Engineer: A lysine stands amid a row of leucines on one helix of our target, PTS lactose/cellobiose transporter subunit IIA.

The target sequence: MKEEMETIVFEIISNAGCVKGICYEALDLAIEGKIDEAYKKLDEANEYLLKAHEIQTNLIQKEVNGEKVELSVLFVHAQDHLMSCIEIKNLVSKLIKLCEVKNNG

The starting minibinder: SEEEEEAEEDLRLAREFVAEELEEAERRGETLREYIRGVEADMDAVEAMLRGFEAAGGSEEALELLRKMLRVFEKMRAILREKRAQQ

The two are predicted to dock like this:
Amino acid sequence: MKEEMETIVFEIISNAGCVKGICYEALDLAIEGKIDEAYKKLDEANEYLLKAHEIQTNLIQKEVNGEKVELSVLFVHAQDHLMSCIEIKNLVSKLIKLCEVKNNG
Amino acid sequence: SEEEEEAEEDLRLAREFVAEELEEAERRGETLREYIRGVEADMDAVEAMLRGFEAAGGSEEALELLRKMLRVFEKMRAILREKRAQQ
Repeated sequence: MKEEMETIVFEIISNAGCVKGICYEALDLAIEGKIDEAYKKLDEANEYLLKAHEIQTNLIQKEVNGEKVELSVLFVHAQDHLMSCIEIKNLVSKLIKLCEVKNNG
Repeated sequence: SEEEEEAEEDLRLAREFVAEELEEAERRGETLREYIRGVEADMDAVEAMLRGFEAAGGSEEALELLRKMLRVFEKMRAILREKRAQQ
């Protein structure tokens, strides 16, 4: 159903947006020298990533089990957005490491 | 010189990142070529972040951090390309 797919797409986008916001907050903490707080903040992003990934996995499982799942251009864009947020989180993790080295050096 | 010390630190960090991440990538079954492509994508992302922060008037401390990250990625790419050429 179009309405069901739009809801699923919104949930993926919403959780991915939380990841981005948390990652930028974590980076700010690291720049301020609050390295432990930065890592803890970055770990909070994992909760939203897991939720977004779970939604995606459930759709894949439905198709494997023979349930009809209509894919849309919006779903493809939401999945691409999620992958972008995963890449940002990984990049921010490296940036926090650079801040940590600078503080210890 | 200060420039030589910074370049040595960047290279040390690049070696550390490669050592840690390449081991994990190999456990996942990633090829060296795939890992290098990932580093190149990360470089593009850092360049995009730099442009965004410059346009928005981001702090000089944030800009310097992003520039350092890019230098470290450049050295990572060089290390990985050399490793690939030896295979």

Analyst: That is target Lys94, which forms salt bridges with binder Glu21 and Asp42, beside target Leu91, Leu95 and Leu98. All structures and binding effects here come from computation, not measurement. Each candidate modifies the reference, the best binder so far.

Engineer: Determine whether predicted binding rises after aspartate 42 to arginine, valine 46 to alanine, glutamate 61 to arginine and lysine 68 to methionine. The originals touch target Lys94, Leu91, Ile31 and Leu98, respectively.

Analyst: Yes, it rises, and this becomes the reference. Arg42 trades the bridge for target Asn90, the others keep their partners, and Met68 also reaches target Lys102. No single substitution can take the credit.

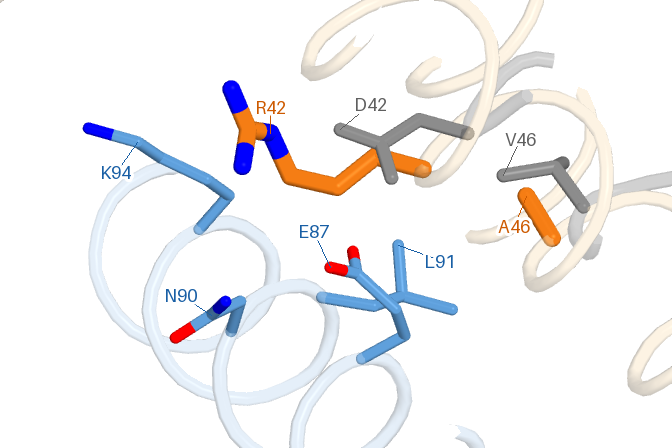
Aspartate 42 to arginine and valine 46 to alanine, with old side chains gray, new ones orange, and target Glu87, Asn90, Leu91 and Lys94 blue. These views use one predicted model apiece and draw its polar contacts as dashes; only those that persist from model to model count as bonds in the text.

Engineer: What are glutamate 21 to lysine and glutamate 30 to methionine likely to do? Glu21 pairs with target Lys94; Glu30 lies in a loop without lasting contact.

Analyst: Likely diminish binding sharply. No reliable bound arrangement emerges, plausibly because Lys21 turns attraction to target Lys94 into repulsion.

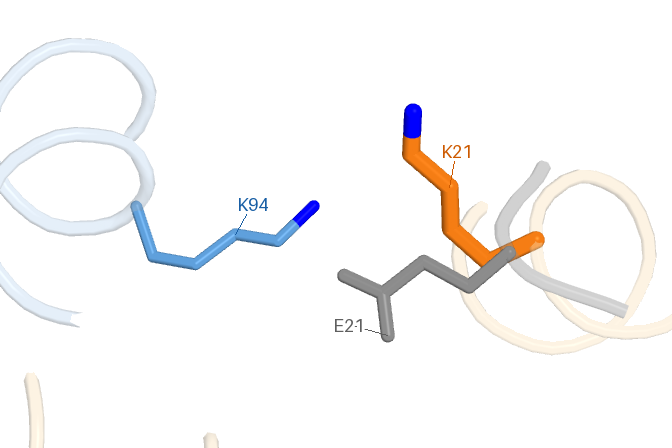
Glutamate 21 to lysine beside target Lys94, overlaid on the reference pose.

Engineer: Should arginine 61 to glutamate with methionine 68 to lysine keep, gain or lose binding? Arg61 touches target Ile31; Met68 touches target Leu98 and Lys102.

Analyst: It is expected to lose binding. Glu61 still meets target Ile31, but Lys68 only grazes target Leu98, suggesting that methionine covers this nonpolar spot better.

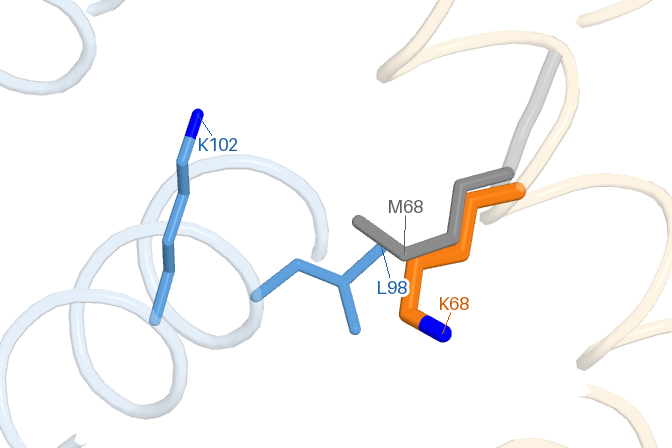
Methionine 68 to lysine beside target Leu98 and Lys102.

Engineer: Is leucine 65 to threonine with lysine 75 to isoleucine predicted to strengthen or weaken binding? On the binder's third helix, Leu65 rests against target Leu95, Leu98 and Cys99, while Lys75 has no regular partner.

Analyst: Predicted to weaken it greatly, leaving no dependable pose. Small, polar threonine probably suits that hydrophobic patch poorly.

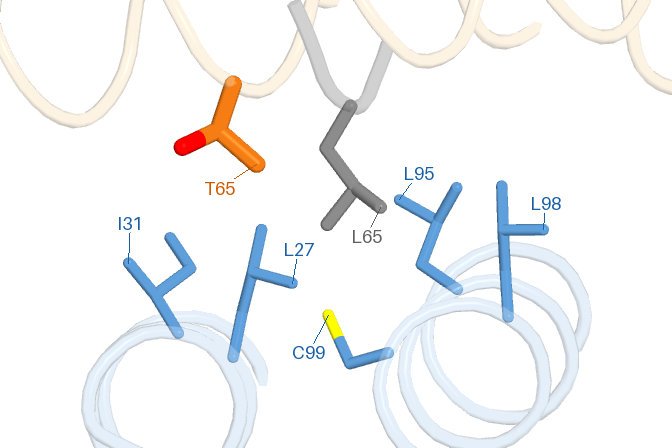
Leucine 65 to threonine among target Ile31, Leu95, Leu98 and Cys99.

Engineer: True or false: leucine 65 to valine with methionine 68 to glutamine strengthens binding. Together the originals cover target Leu95, Leu98, Cys99 and Lys102.

Analyst: False; predicted binding is essentially unchanged, so the reference stays. Val65 retains target Leu95 and Cys99, while Gln68 touches target Leu98 and hydrogen bonds to Lys102, apparently preserving enough coverage.

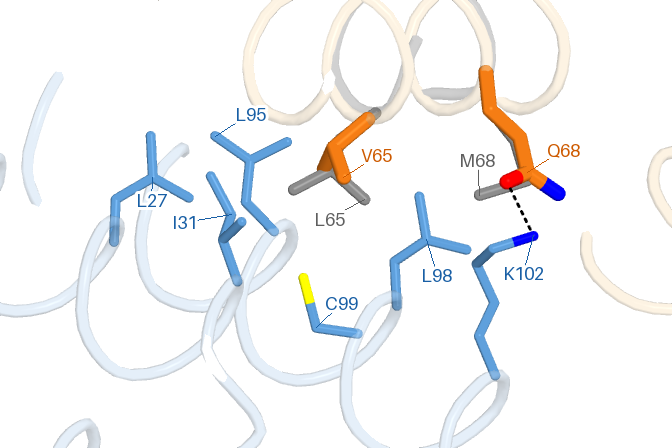
Leucine 65 to valine and methionine 68 to glutamine near target Leu95, Leu98, Cys99 and Lys102.

Engineer: Would arginine 42 to serine, serine 59 to aspartate, leucine 65 to valine and arginine 84 to leucine be a gain or a loss? Arg42 touches target Asn90, Leu65 its hydrophobic patch, and the others nothing consistently.

Analyst: A predicted loss. Ser42 meets target Lys94 and Val65 shifts to target Ile31. Loop residue Asp59 approaches target Asp28, so repulsion may contribute.

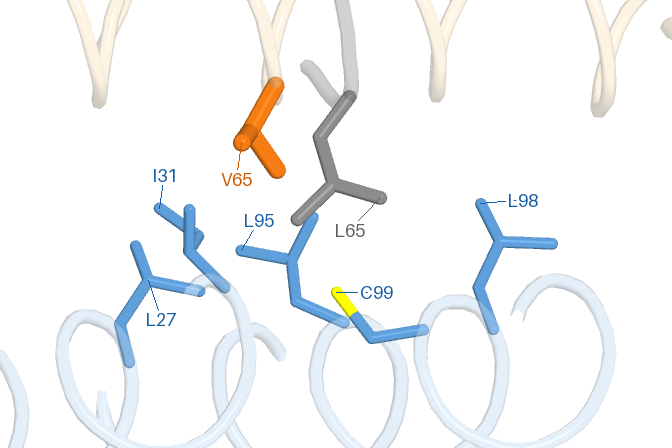
Leucine 65 to valine among target Ile31, Leu95, Leu98 and Cys99.

Engineer: Determine whether binding rises after alanine 46 to phenylalanine and phenylalanine 73 to tryptophan. Both originals touch target Leu91, and Phe73 also meets target Lys94.

Analyst: No, predicted binding falls steeply, and no convincing complex forms. Two larger side chains may overcrowd target Leu91.

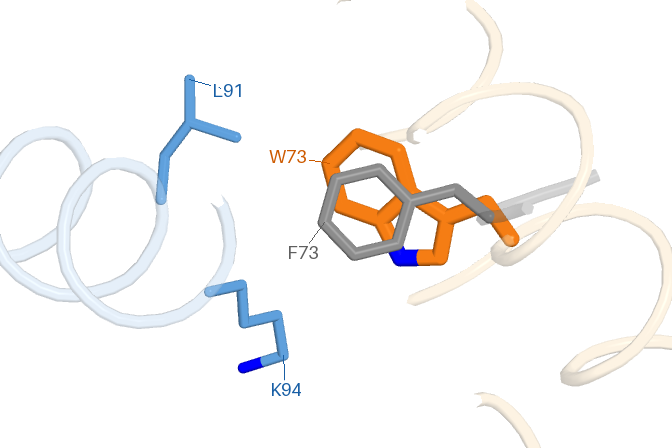
Phenylalanine 73 to tryptophan beside target Leu91 and Lys94.

Engineer: What are glutamate 9 to arginine, arginine 12 to leucine, alanine 41 to leucine and alanine 46 to arginine likely to do? Glu9 pairs with target Lys102, Arg12 has no stable contact, Ala41 brushes target Glu87, and Ala46 touches target Leu91.

Analyst: Likely diminish binding greatly. The binder shifts, Arg9 meets target Val101, and neither leucine engages. Arg46 bridges to target Glu87 but nears target Lys94, so its charge and bulk may both hurt.

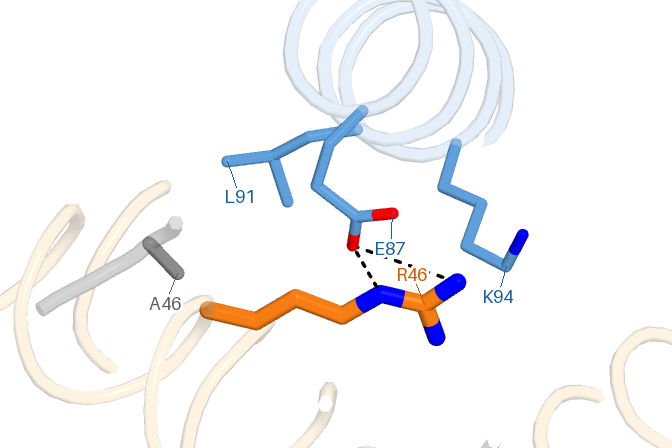
Alanine 46 to arginine near target Glu87, Leu91 and Lys94.

Engineer: Do we keep, gain or lose binding with phenylalanine 17 to tyrosine, arginine 42 to serine, alanine 46 to valine and leucine 65 to valine? The originals touch target Lys97, Asn90, Leu91 and the Leu95 patch, respectively.

Analyst: We are expected to lose a great deal. The binder moves to another surface, around target Glu6, Phe10, Glu11, Ile13 and Leu74. Those contacts do not reveal which substitution dislodges it.

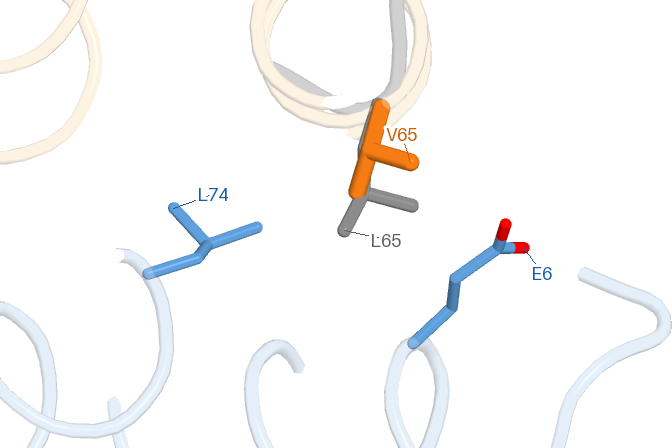
Leucine 65 to valine near target Glu6 and Leu74, with the reference overlaid on the candidate's pose.

Engineer: Is leucine 13 to phenylalanine with phenylalanine 17 to tyrosine predicted to strengthen or weaken binding? These first-helix residues touch target Val101 and Lys97, respectively.

Analyst: Predicted to weaken it severely, with no trustworthy placement. The extra bulk or hydroxyl may not fit, though neither is tested alone.

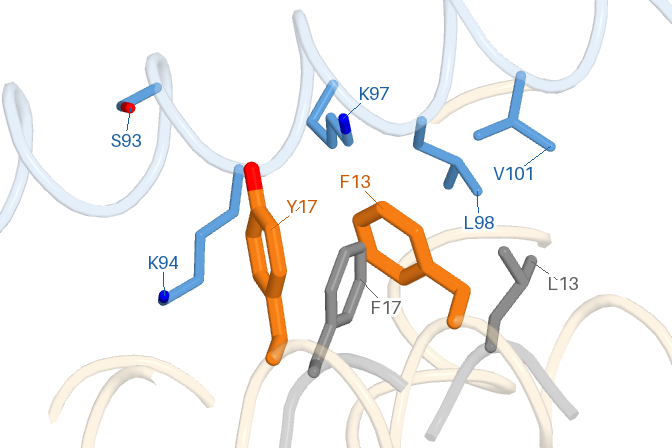
Leucine 13 to phenylalanine and phenylalanine 17 to tyrosine near target Lys97, Leu98 and Val101.

Engineer: True or false: glutamate 21 to aspartate with methionine 49 to arginine strengthens binding. Glu21 lies against target Lys94 in a salt bridge; Met49 touches target Tyr24, Ile88 and Leu91.

Analyst: False; modelled binding gets much weaker. Asp21 keeps the bridge, but Arg49 retains only target Tyr24. A charge in that nonpolar cluster is the likelier problem.

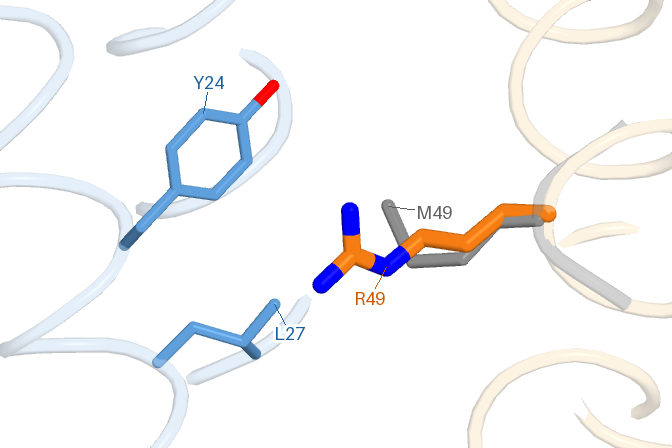
Methionine 49 to arginine near target Tyr24 and Leu27, with the reference overlaid on the candidate's pose.

Engineer: Would arginine 61 to valine with leucine 65 to valine be a gain or a loss? Arg61 touches target Ile31; Leu65 covers target Leu95, Leu98 and Cys99.

Analyst: A computed loss. Val61 keeps target Ile31, while Val65 meets target Cys99 and Lys102 but leaves both leucines, perhaps for lack of reach.

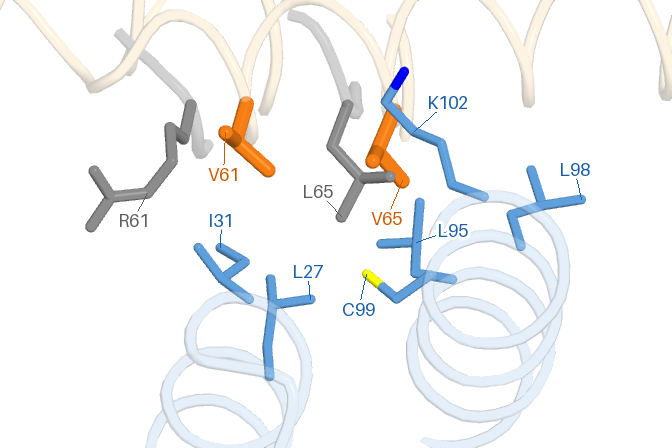
Arginine 61 to valine and leucine 65 to valine near target Ile31, Leu95, Cys99 and Lys102.

Engineer: Determine whether binding rises after leucine 11 to glutamate and leucine 13 to isoleucine. Leu11 has no persistent contact; Leu13 touches target Val101.

Analyst: Yes, predicted binding rises, making this the reference. Glu11 stays off the interface, while Ile13 touches target Leu98 and Val101, possibly a snugger fit. Binder Glu9 loses its bridge to target Lys102, so that pairing seems dispensable.

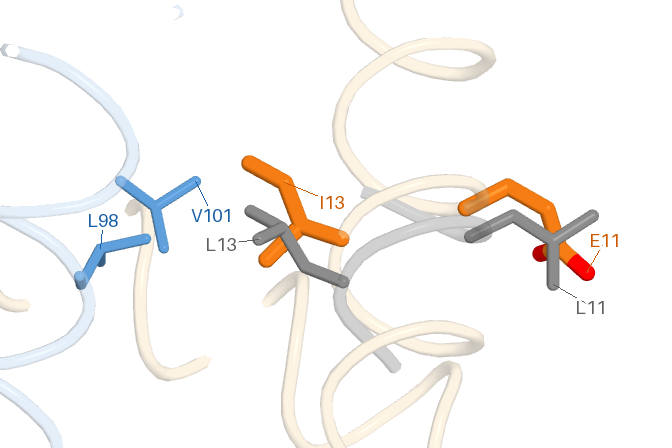
Leucine 11 to glutamate and leucine 13 to isoleucine, with target Leu98 and Val101.

Engineer: What are alanine 41 to serine and methionine 68 to alanine likely to do? Ala41 skims target Glu87; Met68 lies against target Leu98 and Lys102.

Analyst: Likely diminish binding sharply. Ser41 hydrogen bonds to target Glu87, but Ala68 hardly reaches either partner. The lost packing probably outweighs the new bond.

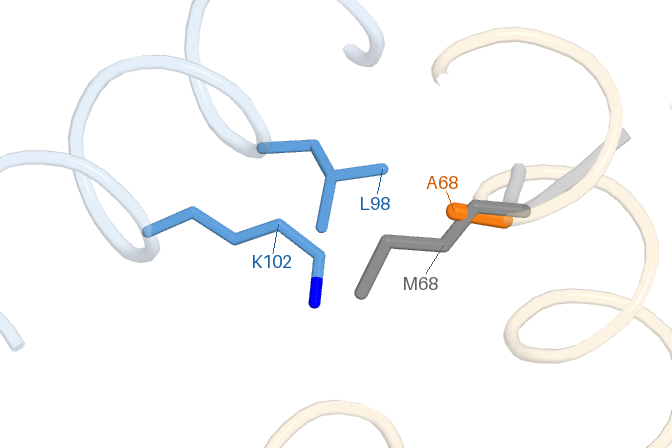
Methionine 68 to alanine beside target Leu98 and Lys102.

Engineer: Should glutamate 16 to isoleucine with arginine 42 to methionine keep, gain or lose binding? Glu16 grazes target Val101, and Arg42 now only brushes target Asn90, Leu91 and Lys94.

Analyst: It is expected to gain binding and becomes the reference. Ile16 settles against target Val101, Met42 against target Asn90 and Leu91, and binder Glu21 adds a bridge to target Lys97. Nonpolar side chains plausibly suit these spots better than loosely engaged charges.

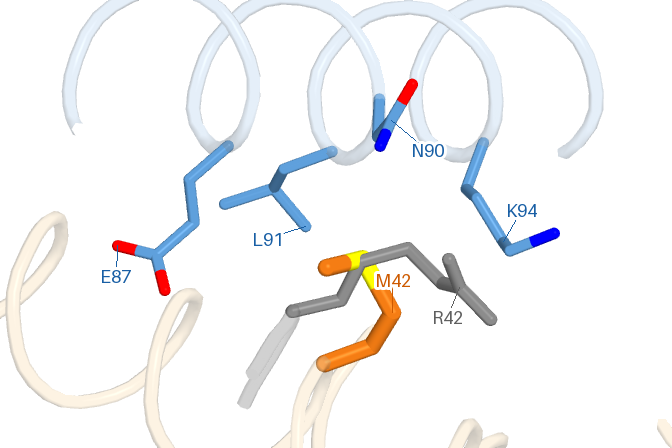
Arginine 42 to methionine near target Glu87, Asn90, Leu91 and Lys94.

Engineer: Are isoleucine 16 to valine, phenylalanine 17 to aspartate, methionine 42 to leucine and methionine 69 to glutamine predicted to strengthen or weaken binding? Ile16 and Met42 sit as just described; Phe17 touches target Lys97 and Leu98, and Met69 target Lys94, Leu95 and Leu98.

Analyst: Predicted to weaken it drastically, with no credible pose. Burying polar Asp17 and Gln69 against target Leu98 is a plausible cause.

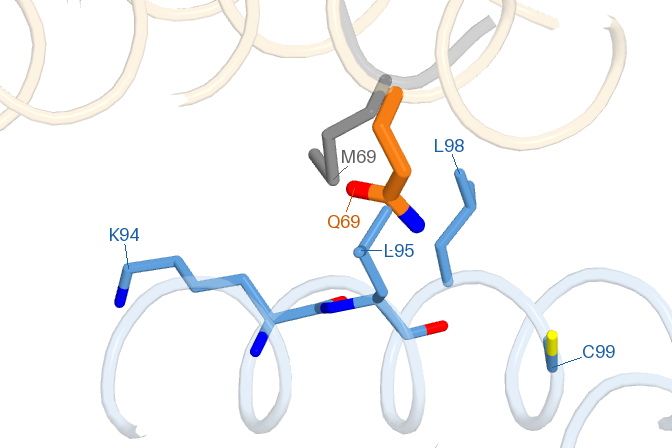
Methionine 69 to glutamine near target Lys94, Leu95 and Leu98, overlaid on the reference pose.

Engineer: Which design is best overall?

Analyst: The reference carrying Glu11, Ile13, Ile16, Met42, Ala46, Arg61 and Met68. It is predicted to bind far better than the start, with a confidently modelled interface.

Its sequence: SEEEEEAEEDERIARIFVAEELEEAERRGETLREYIRGVEAMMDAAEAMLRGFEAAGGSERALELLRMMLRVFEKMRAILREKRAQQ

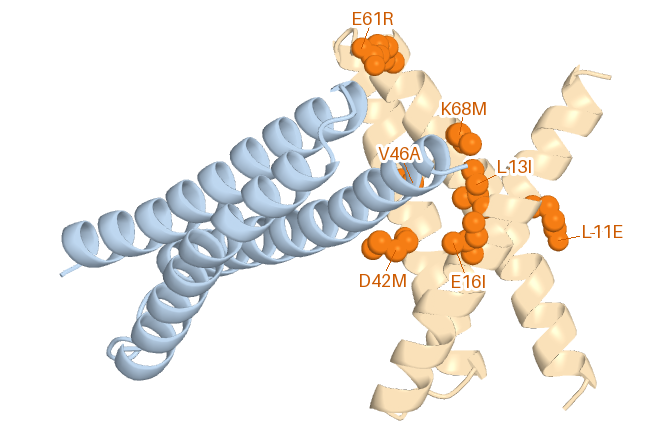
The final complex, with the target pale blue, the binder pale orange and side chains that differ from the start as orange spheres.

Engineer: What does this target want from a binder?

Analyst: The predictions favor nonpolar coverage from all three binder helices. Binder Ile13, Ile16 and Phe17 cover target Leu98 and Val101. Binder Met42, small Ala46, Met49 and Phe73 surround target Leu91, while binder Phe53 meets target Tyr24 and Leu27. Binder Leu65, Leu66, Met68 and Met69 cover target Leu95 and Leu98. At the edges, acidic binder Glu21 pairs with target Lys94 and Lys97, binder Glu20 also pairs with the latter, and binder Arg61 hydrogen bonds to the backbone of target Ile31.

They disfavor positive charge at binder positions 21, 46 and 49, strongly polar residues at 17, 65 and 69, added aromatic bulk at 13, 17, 46 and 73, and a very short side chain at 68. Because the substitutions come in groups, each of these preferences remains an inference.